Side-chain substitutions in a minibinder against a DUF1214 protein

The surface this binder covers on its target, a DUF1214 domain-containing protein from Pseudomonadota, is made mostly of strands and loops. The strands present aromatic rings and an arginine, while the loops add exposed leucines and backbone groups available for hydrogen bonding.

Target sequence: MNAYTSDWSVVVVSDLAVPASLTRTRPDGELLDGSKHKYTLTFAAGELPPANAFWSVTMYDGATQLLVHNPIKRYLINSTMLPSLRKNADGSRTIYIQKDSPGKDMESNWLPAPDGPIYLAMRLYGPDDKALKGKCEVPPLARAD

Starting binder, 85 residues long: GELIKILIRILKDQIKEAKKPGPGQEQVAMALVDFFGDTLAQVYPDKLDEINKLMKYLKKLVKDNPKGRKIQIKEVKKLIKKLKQ

In silico complex, binder last:
Amino acid sequence: MNAYTSDWSVVVVSDLAVPASLTRTRPDGELLDGSKHKYTLTFAAGELPPANAFWSVTMYDGATQLLVHNPIKRYLINSTMLPSLRKNADGSRTIYIQKDSPGKDMESNWLPAPDGPIYLAMRLYGPDDKALKGKCEVPPLARAD
Amino acid sequence: GELIKILIRILKDQIKEAKKPGPGQEQVAMALVDFFGDTLAQVYPDKLDEINKLMKYLKKLVKDNPKGRKIQIKEVKKLIKKLKQ
């Protein structure tokens, strides 16, 4: 079983498959809800998701667990999108998890949220040693409002 | 492109895991439906309603019986073939 040490649930698929990490809440137990709040997921410089091949963060409707209609047809952010993700001044990358656009300058980093409960899934393909041994943490979602 | 090659490799790995006997096979099959839907959404972003209907259908089939898992694997193999075109 591959385990993250955060509030995210872990589903082990295989030694070679992508483990899933799922969350509906912030660390304090507050439900994630795009009708009520904006959130950020920030990866520090050099601390991208610990996958050797591929990672993704997928947005699902928390009530239905289905993909969410949105104006830019973006259902996930994945490792192939890294060249288009804007970096912060300190080299970190912030994903904006919110119903409405964070503005054109930050649209590249926007993962549109439903107008309601949020269900996020992180998937790793070829997880590295830290992920396999549970020695890394998925950053907590921060409330931005 | 490179994204498609990565997606094909992952789908093939997921089919392999879905065929293995053992505990947790329902969870593995559910994970495959979710990843299958994610792959479809990346390749066919204009077909979200159809993707969601298919995901919902496959999740129900996988939960209800082993024959549903066989049908799921068939659908994933169809996608792999289409992605290689």

Initially, binder helix 1 lies against target Phe54 and Tyr125, helix 2 brings two aspartates to target Arg123, and helix 3 follows the target loop around Leu67. All structures here are computed rather than measured, and each substitution's effect is inferred from how a structure prediction scores the interface. Every step begins from the best design so far and is compared with it.

The first step changes binder arginine 9 to methionine, and predicted binding is weaker. Neither side chain keeps hold of the target from this helix 1 position. The effect seems indirect, since nearby binder Leu3 and Ile6 lose target Phe54, and binder Ile10 trades target Tyr125 for Leu16.

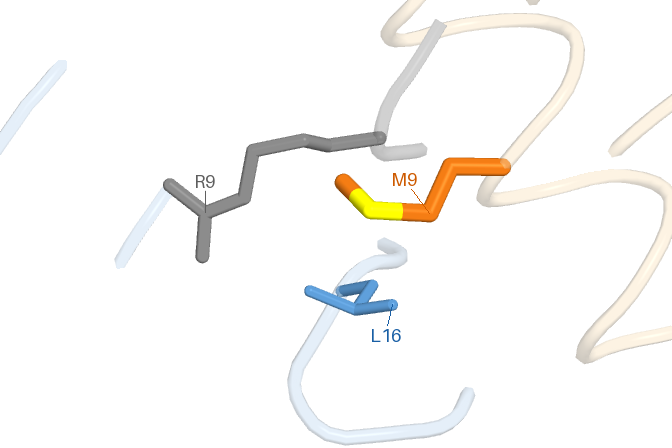
Binder arginine 9 to methionine near target Leu16, with the old side chain gray, the new one orange and target residues blue. Throughout, dashed lines are the polar contacts of just the one model drawn; a bond that most other predictions lack is treated as absent in the text.

Changing binder leucine 3 to glycine leaves predicted binding about the same. The leucine's contact with target Phe54 disappears and the binder shifts, which suggests that this contact, at the start of helix 1, is dispensable. The starting design stands.

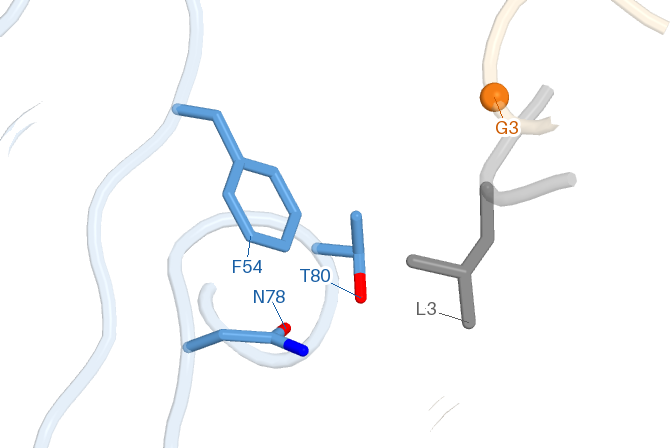
Leucine 3 to glycine, with target Phe54, Asn78 and Thr80.

In binder helix 3, isoleucine 51 to phenylalanine is predicted to impair binding. Isoleucine only grazes target Leu67, and the ring finds no lasting partner. Binder Met55 also loses Leu67, so the extra bulk may disturb how the helix sits.

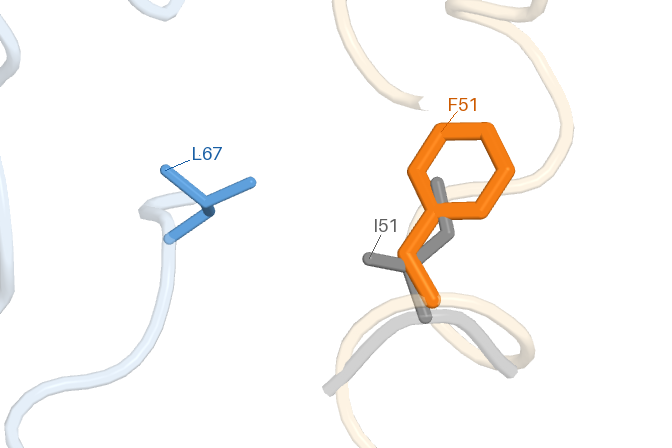
Isoleucine 51 to phenylalanine, with target Leu67.

Binder asparagine 52 to leucine, together with methionine 55 to tyrosine, is inferior by the score. Leucine cannot reproduce the amide's hydrogen bond to the backbone of target Leu67. Residue 55 leaves Leu67 for target Leu66 and a bond to the Gln65 backbone. The loss may outweigh the gain, though the two substitutions cannot be separated.

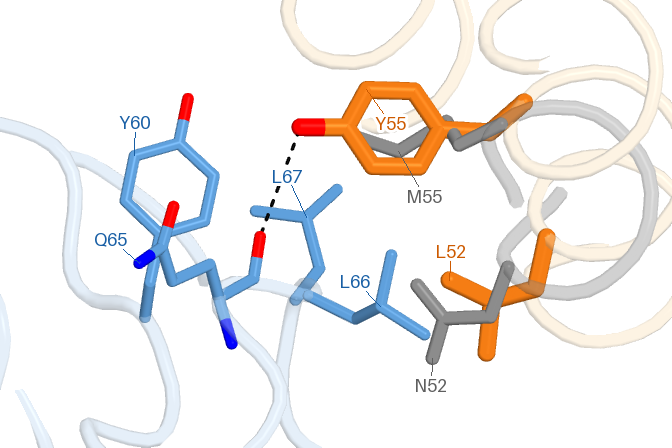
Asparagine 52 to leucine and methionine 55 to tyrosine, with target Tyr60, Gln65, Leu66 and Leu67.

Trimming binder leucine 48 to alanine is predicted to destabilize the complex greatly. From helix 3, leucine nestles among target Leu67, His69 and Tyr75, whereas alanine reaches only Tyr75. The binder shifts, as one might expect on losing a hydrophobic anchor.

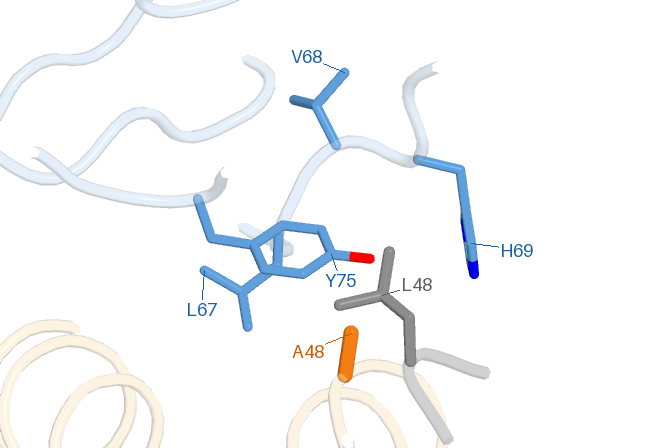
Leucine 48 to alanine, with target Leu67, Val68, His69 and Tyr75.

With binder leucine 48 changed to methionine, predicted binding is weaker. Methionine touches the same target residues, but binder Asp34 loses its salt bridge to target Arg123. Leucine's branched shape may seat the binder better than a flexible chain of similar size.

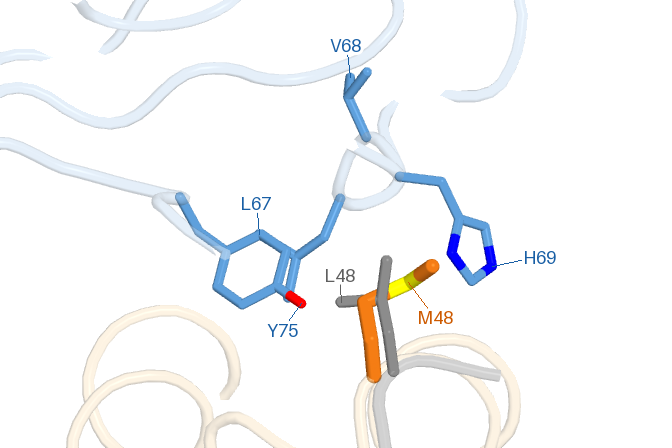
Leucine 48 to methionine, with target Leu67, Val68, His69 and Tyr75.

Alanine 29 to leucine, in binder helix 2, makes no appreciable difference to the score and is not kept. Neither residue engages the target consistently, so the added hydrophobic surface apparently goes unused.

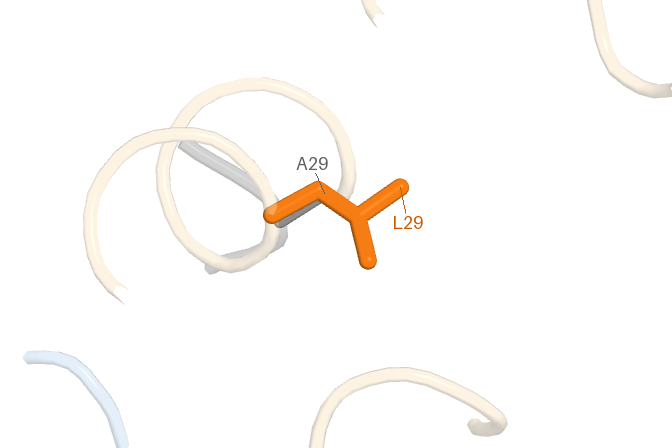
Alanine 29 to leucine, with no target residue near enough to draw.

The next step combines binder alanine 41 to phenylalanine with proline 45 to valine, and is far inferior by the score. Originally, the alanine in helix 2 rests against target Tyr75, to which the loop proline's backbone hydrogen bonds. The variant cannot be placed reliably, so crowding by the ring and a reshaped loop are only possibilities.

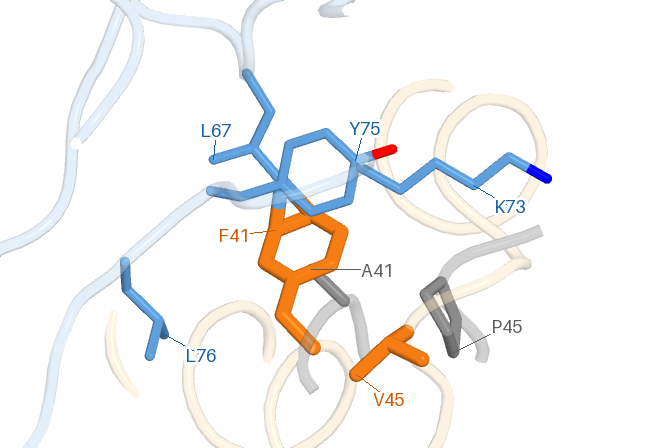
Alanine 41 to phenylalanine and proline 45 to valine, with target Leu67, Lys73, Tyr75 and Leu76.

Pairing binder isoleucine 10 to proline with alanine 41 to glutamate is predicted to diminish binding. Residue 10 keeps target Tyr125 but exchanges Phe54 for Val18, while the glutamate touches target Leu67 as well as Tyr75. Proline may strain helix 1, and a charge beside leucine may be costly; either could explain the result.

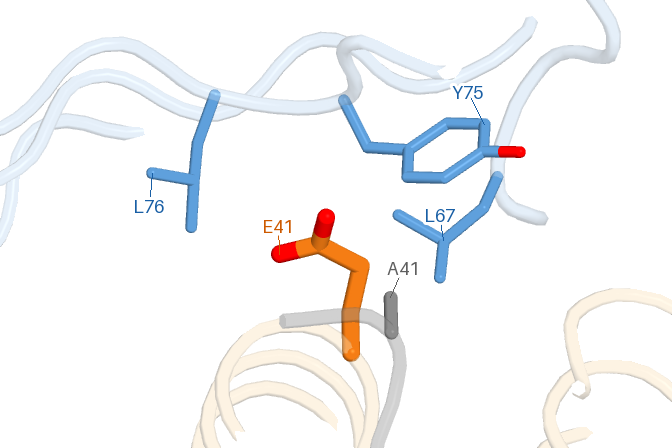
Alanine 41 to glutamate, with target Leu67, Tyr75 and Leu76.

Glycine 37 to isoleucine, in binder helix 2, is predicted to improve binding and is carried forward. Both residues merely brush target Leu67, so direct contact does not explain it. Replacing flexible glycine may steady the helix. Elsewhere, binder Leu3 gains target Thr80, and binder Asp34 settles against target Arg123.

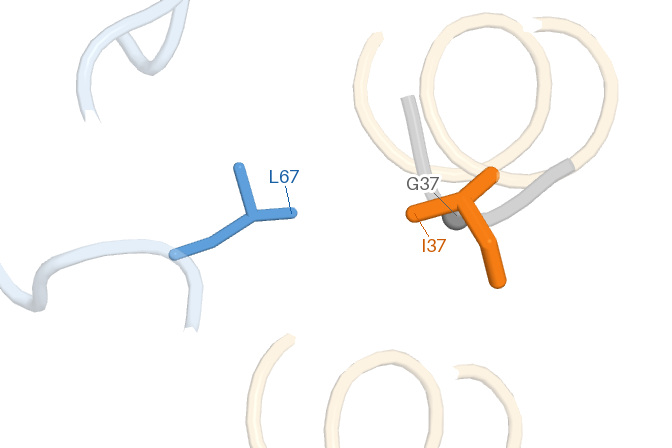
Glycine 37 to isoleucine, with target Leu67.

On that background, binder aspartate 38 to glutamate plus methionine 55 to lysine is superior by the score, and both are kept. The longer acid in helix 2 retains the salt bridge to target Arg123 and lies against Thr58, Tyr60 and Arg123, hydrogen bonding to Tyr60 instead of Thr58. Residue 55 gives up target Tyr60, stays against Leu66 and bonds to the Gln65 backbone. Reach and polar pairing plausibly help, but neither substitution is tested alone.

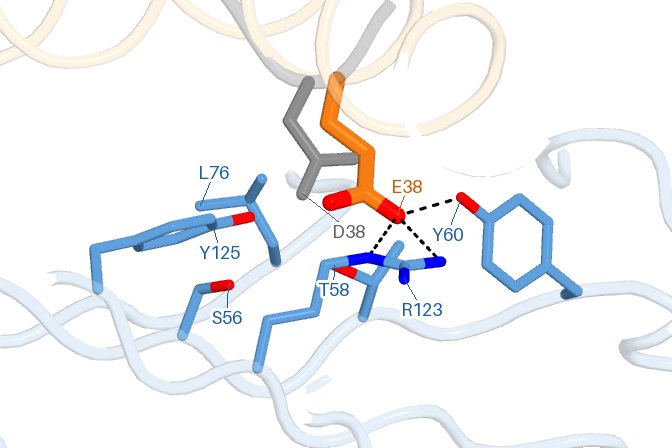
Aspartate 38 to glutamate, with target Thr58, Tyr60, Leu76 and Arg123.

Predicted binding holds level when binder lysine 47 is changed to aspartate, and the lysine stays. This loop position has no persistent target partner with either charge, which probably explains the indifference.

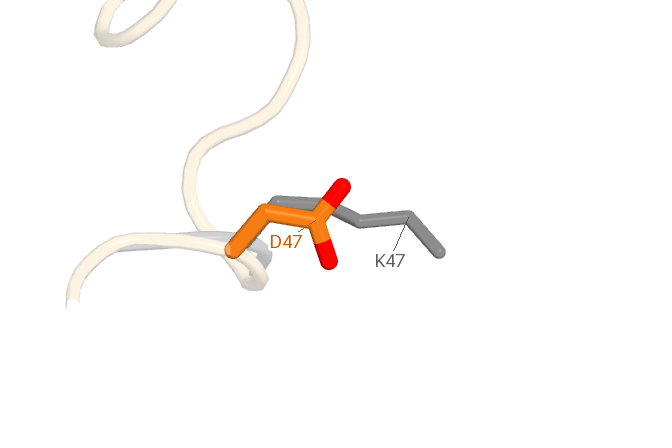
Lysine 47 to aspartate, with no target residue near enough to draw.

Lysine 56 to isoleucine, in binder helix 3, is predicted to impair binding severely. Both side chains touch target Leu66, so the local contact offers little explanation. The binder moves, however, breaking the salt bridge from its Asp34 to target Arg123 and lifting its Ala41 off target Tyr75.

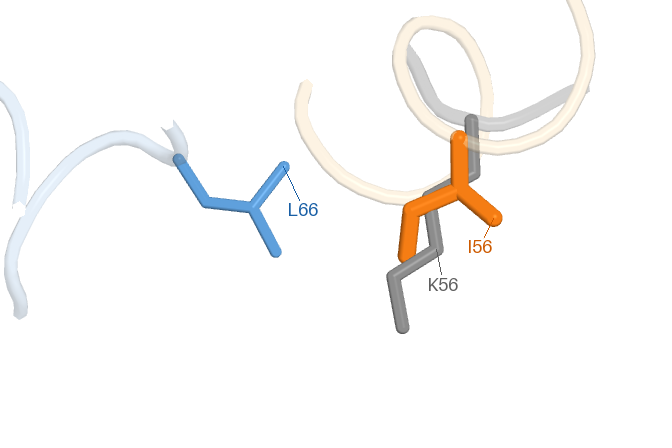
Lysine 56 to isoleucine, with target Leu66.

Binder isoleucine 6 to tryptophan, with aspartate 46 to tyrosine, makes predicted binding much weaker. Tryptophan extends beyond target Phe54 to Leu16, Ala53 and Gly126, but the tyrosine forfeits the loop aspartate's salt bridge to target Lys73. The binder shifts, and its Asp34 loses the bridge to target Arg123. Broader contact at one spot need not mean a better fit overall.

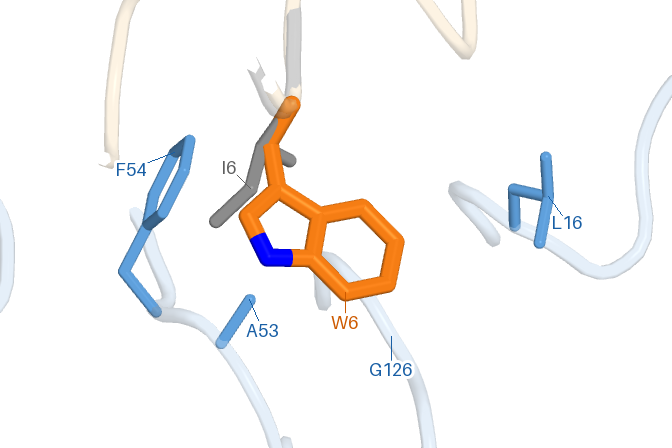
Isoleucine 6 to tryptophan, with target Leu16, Ala53, Phe54 and Gly126.

Changing aspartate 49 to serine in binder helix 3 is predicted to destabilize the complex. The hydrogen bond to target His69 goes and nothing replaces it, probably because serine lacks the reach and charge of the carboxylate.

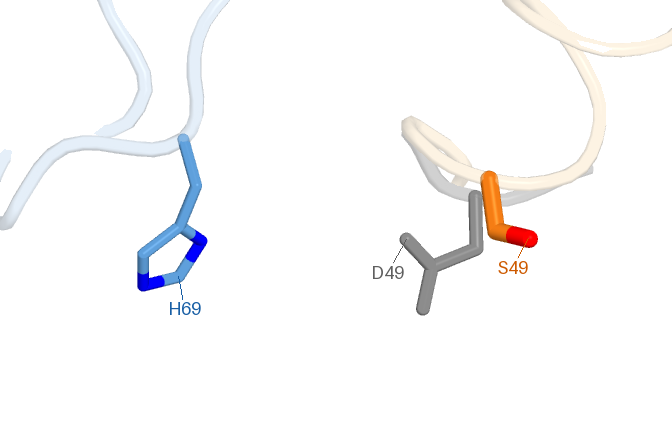
Aspartate 49 to serine, with target His69.

Binder asparagine 52 to aspartate, alongside lysine 59 to glycine, is far inferior by the score. Aspartate keeps target Leu66 but loses the bond to the Leu67 backbone, perhaps for want of a hydrogen bond donor. Position 59 has no stable target contact either way, although glycine could loosen helix 3 and share the blame.

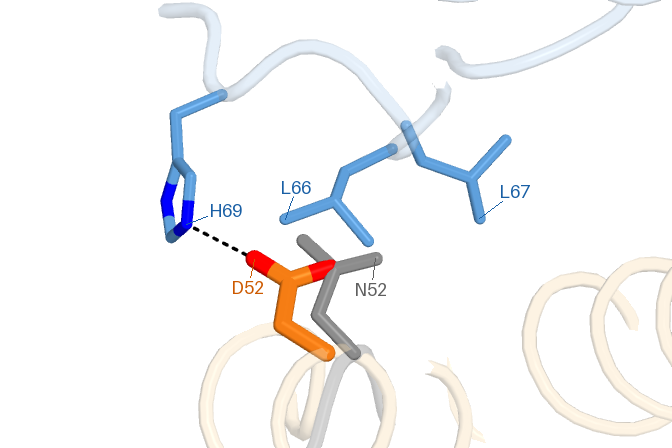
Asparagine 52 to aspartate, with target Leu66, Leu67 and His69.

In binder helix 1, glutamine 14 to leucine is predicted to diminish binding sharply. Glutamine lies against target Val18, and leucine, though more hydrophobic, does not hold that contact. Binder Gln42 and Lys55 also lose target Leu76 and Leu66, respectively, suggesting a disturbance across the interface.

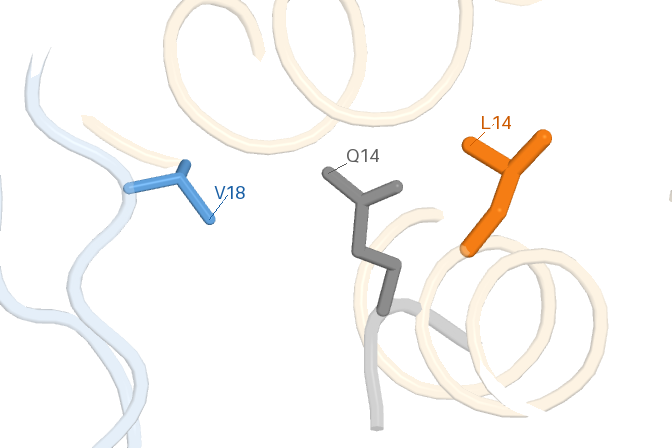
Glutamine 14 to leucine, with target Val18.

Proline 45 to aspartate, in the binder loop, is about even by the score and is not retained. The backbone bond to target Tyr75 survives. The new aspartate touches target Lys73 while binder Asp46 loses its salt bridge there, so gain and loss may cancel.

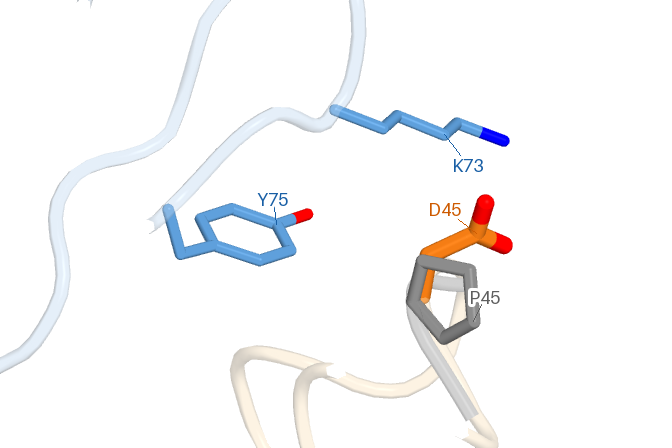
Proline 45 to aspartate, with target Lys73 and Tyr75.

Combining binder alanine 41 to tryptophan with lysine 55 to asparagine gives far weaker predicted binding. Beforehand, the alanine meets target Tyr75, and the lysine meets target Gln65 and Leu66. No trustworthy arrangement emerges afterward. The parallel with phenylalanine suggests limited room at position 41, though both rings come with a second substitution.

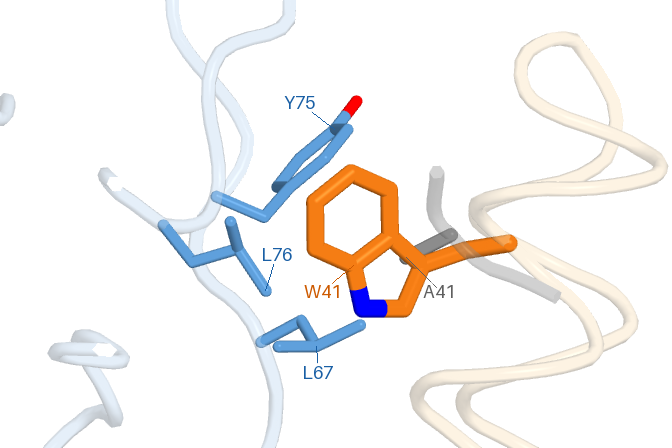
Alanine 41 to tryptophan, with target Leu67, Tyr75 and Leu76.

The best design overall carries glycine 37 to isoleucine, aspartate 38 to glutamate and methionine 55 to lysine. It is far superior to the start by the score, and its interface is predicted with confidence.

Its sequence: GELIKILIRILKDQIKEAKKPGPGQEQVAMALVDFFIETLAQVYPDKLDEINKLKKYLKKLVKDNPKGRKIQIKEVKKLIKKLKQ

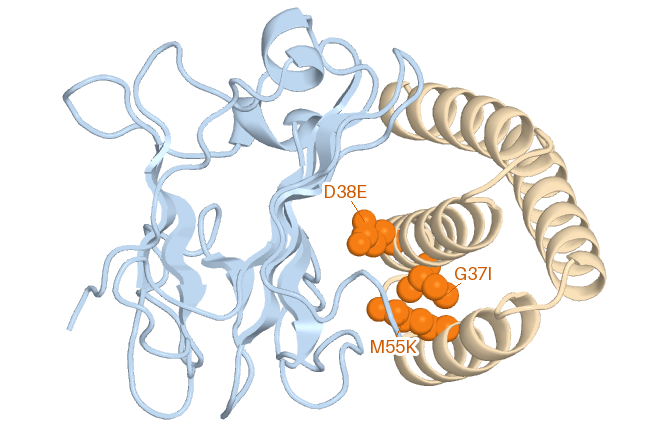
The final complex, with the target pale blue, the binder pale orange and side chains that differ from the start as orange spheres.

Against this target, the predictions favor acids on binder helix 2 facing target Arg123, with Asp34 and a glutamate at binder position 38 that also bonds to target Tyr60. They prefer isoleucine to glycine at binder position 37. Along helix 3, they favor leucine at 48 for the hydrophobic patch around target Leu67 and Tyr75, and aspartate at 49 for target His69. Binder Asn52 and Lys55 supply hydrogen bonds to the target backbone, though the evidence for them, as for Glu38, comes from paired substitutions. On helix 1, the favored design covers target Phe54 with aliphatic side chains at binder positions 6, 7 and 10.

The predictions argue against leucine in place of binder Gln14 and isoleucine in place of binder Lys56, even though both face hydrophobic target residues. More tentatively, they disfavor large rings at binder position 41, new prolines or glycines well inside the helices, and leaving target Lys73 without an acidic neighbor.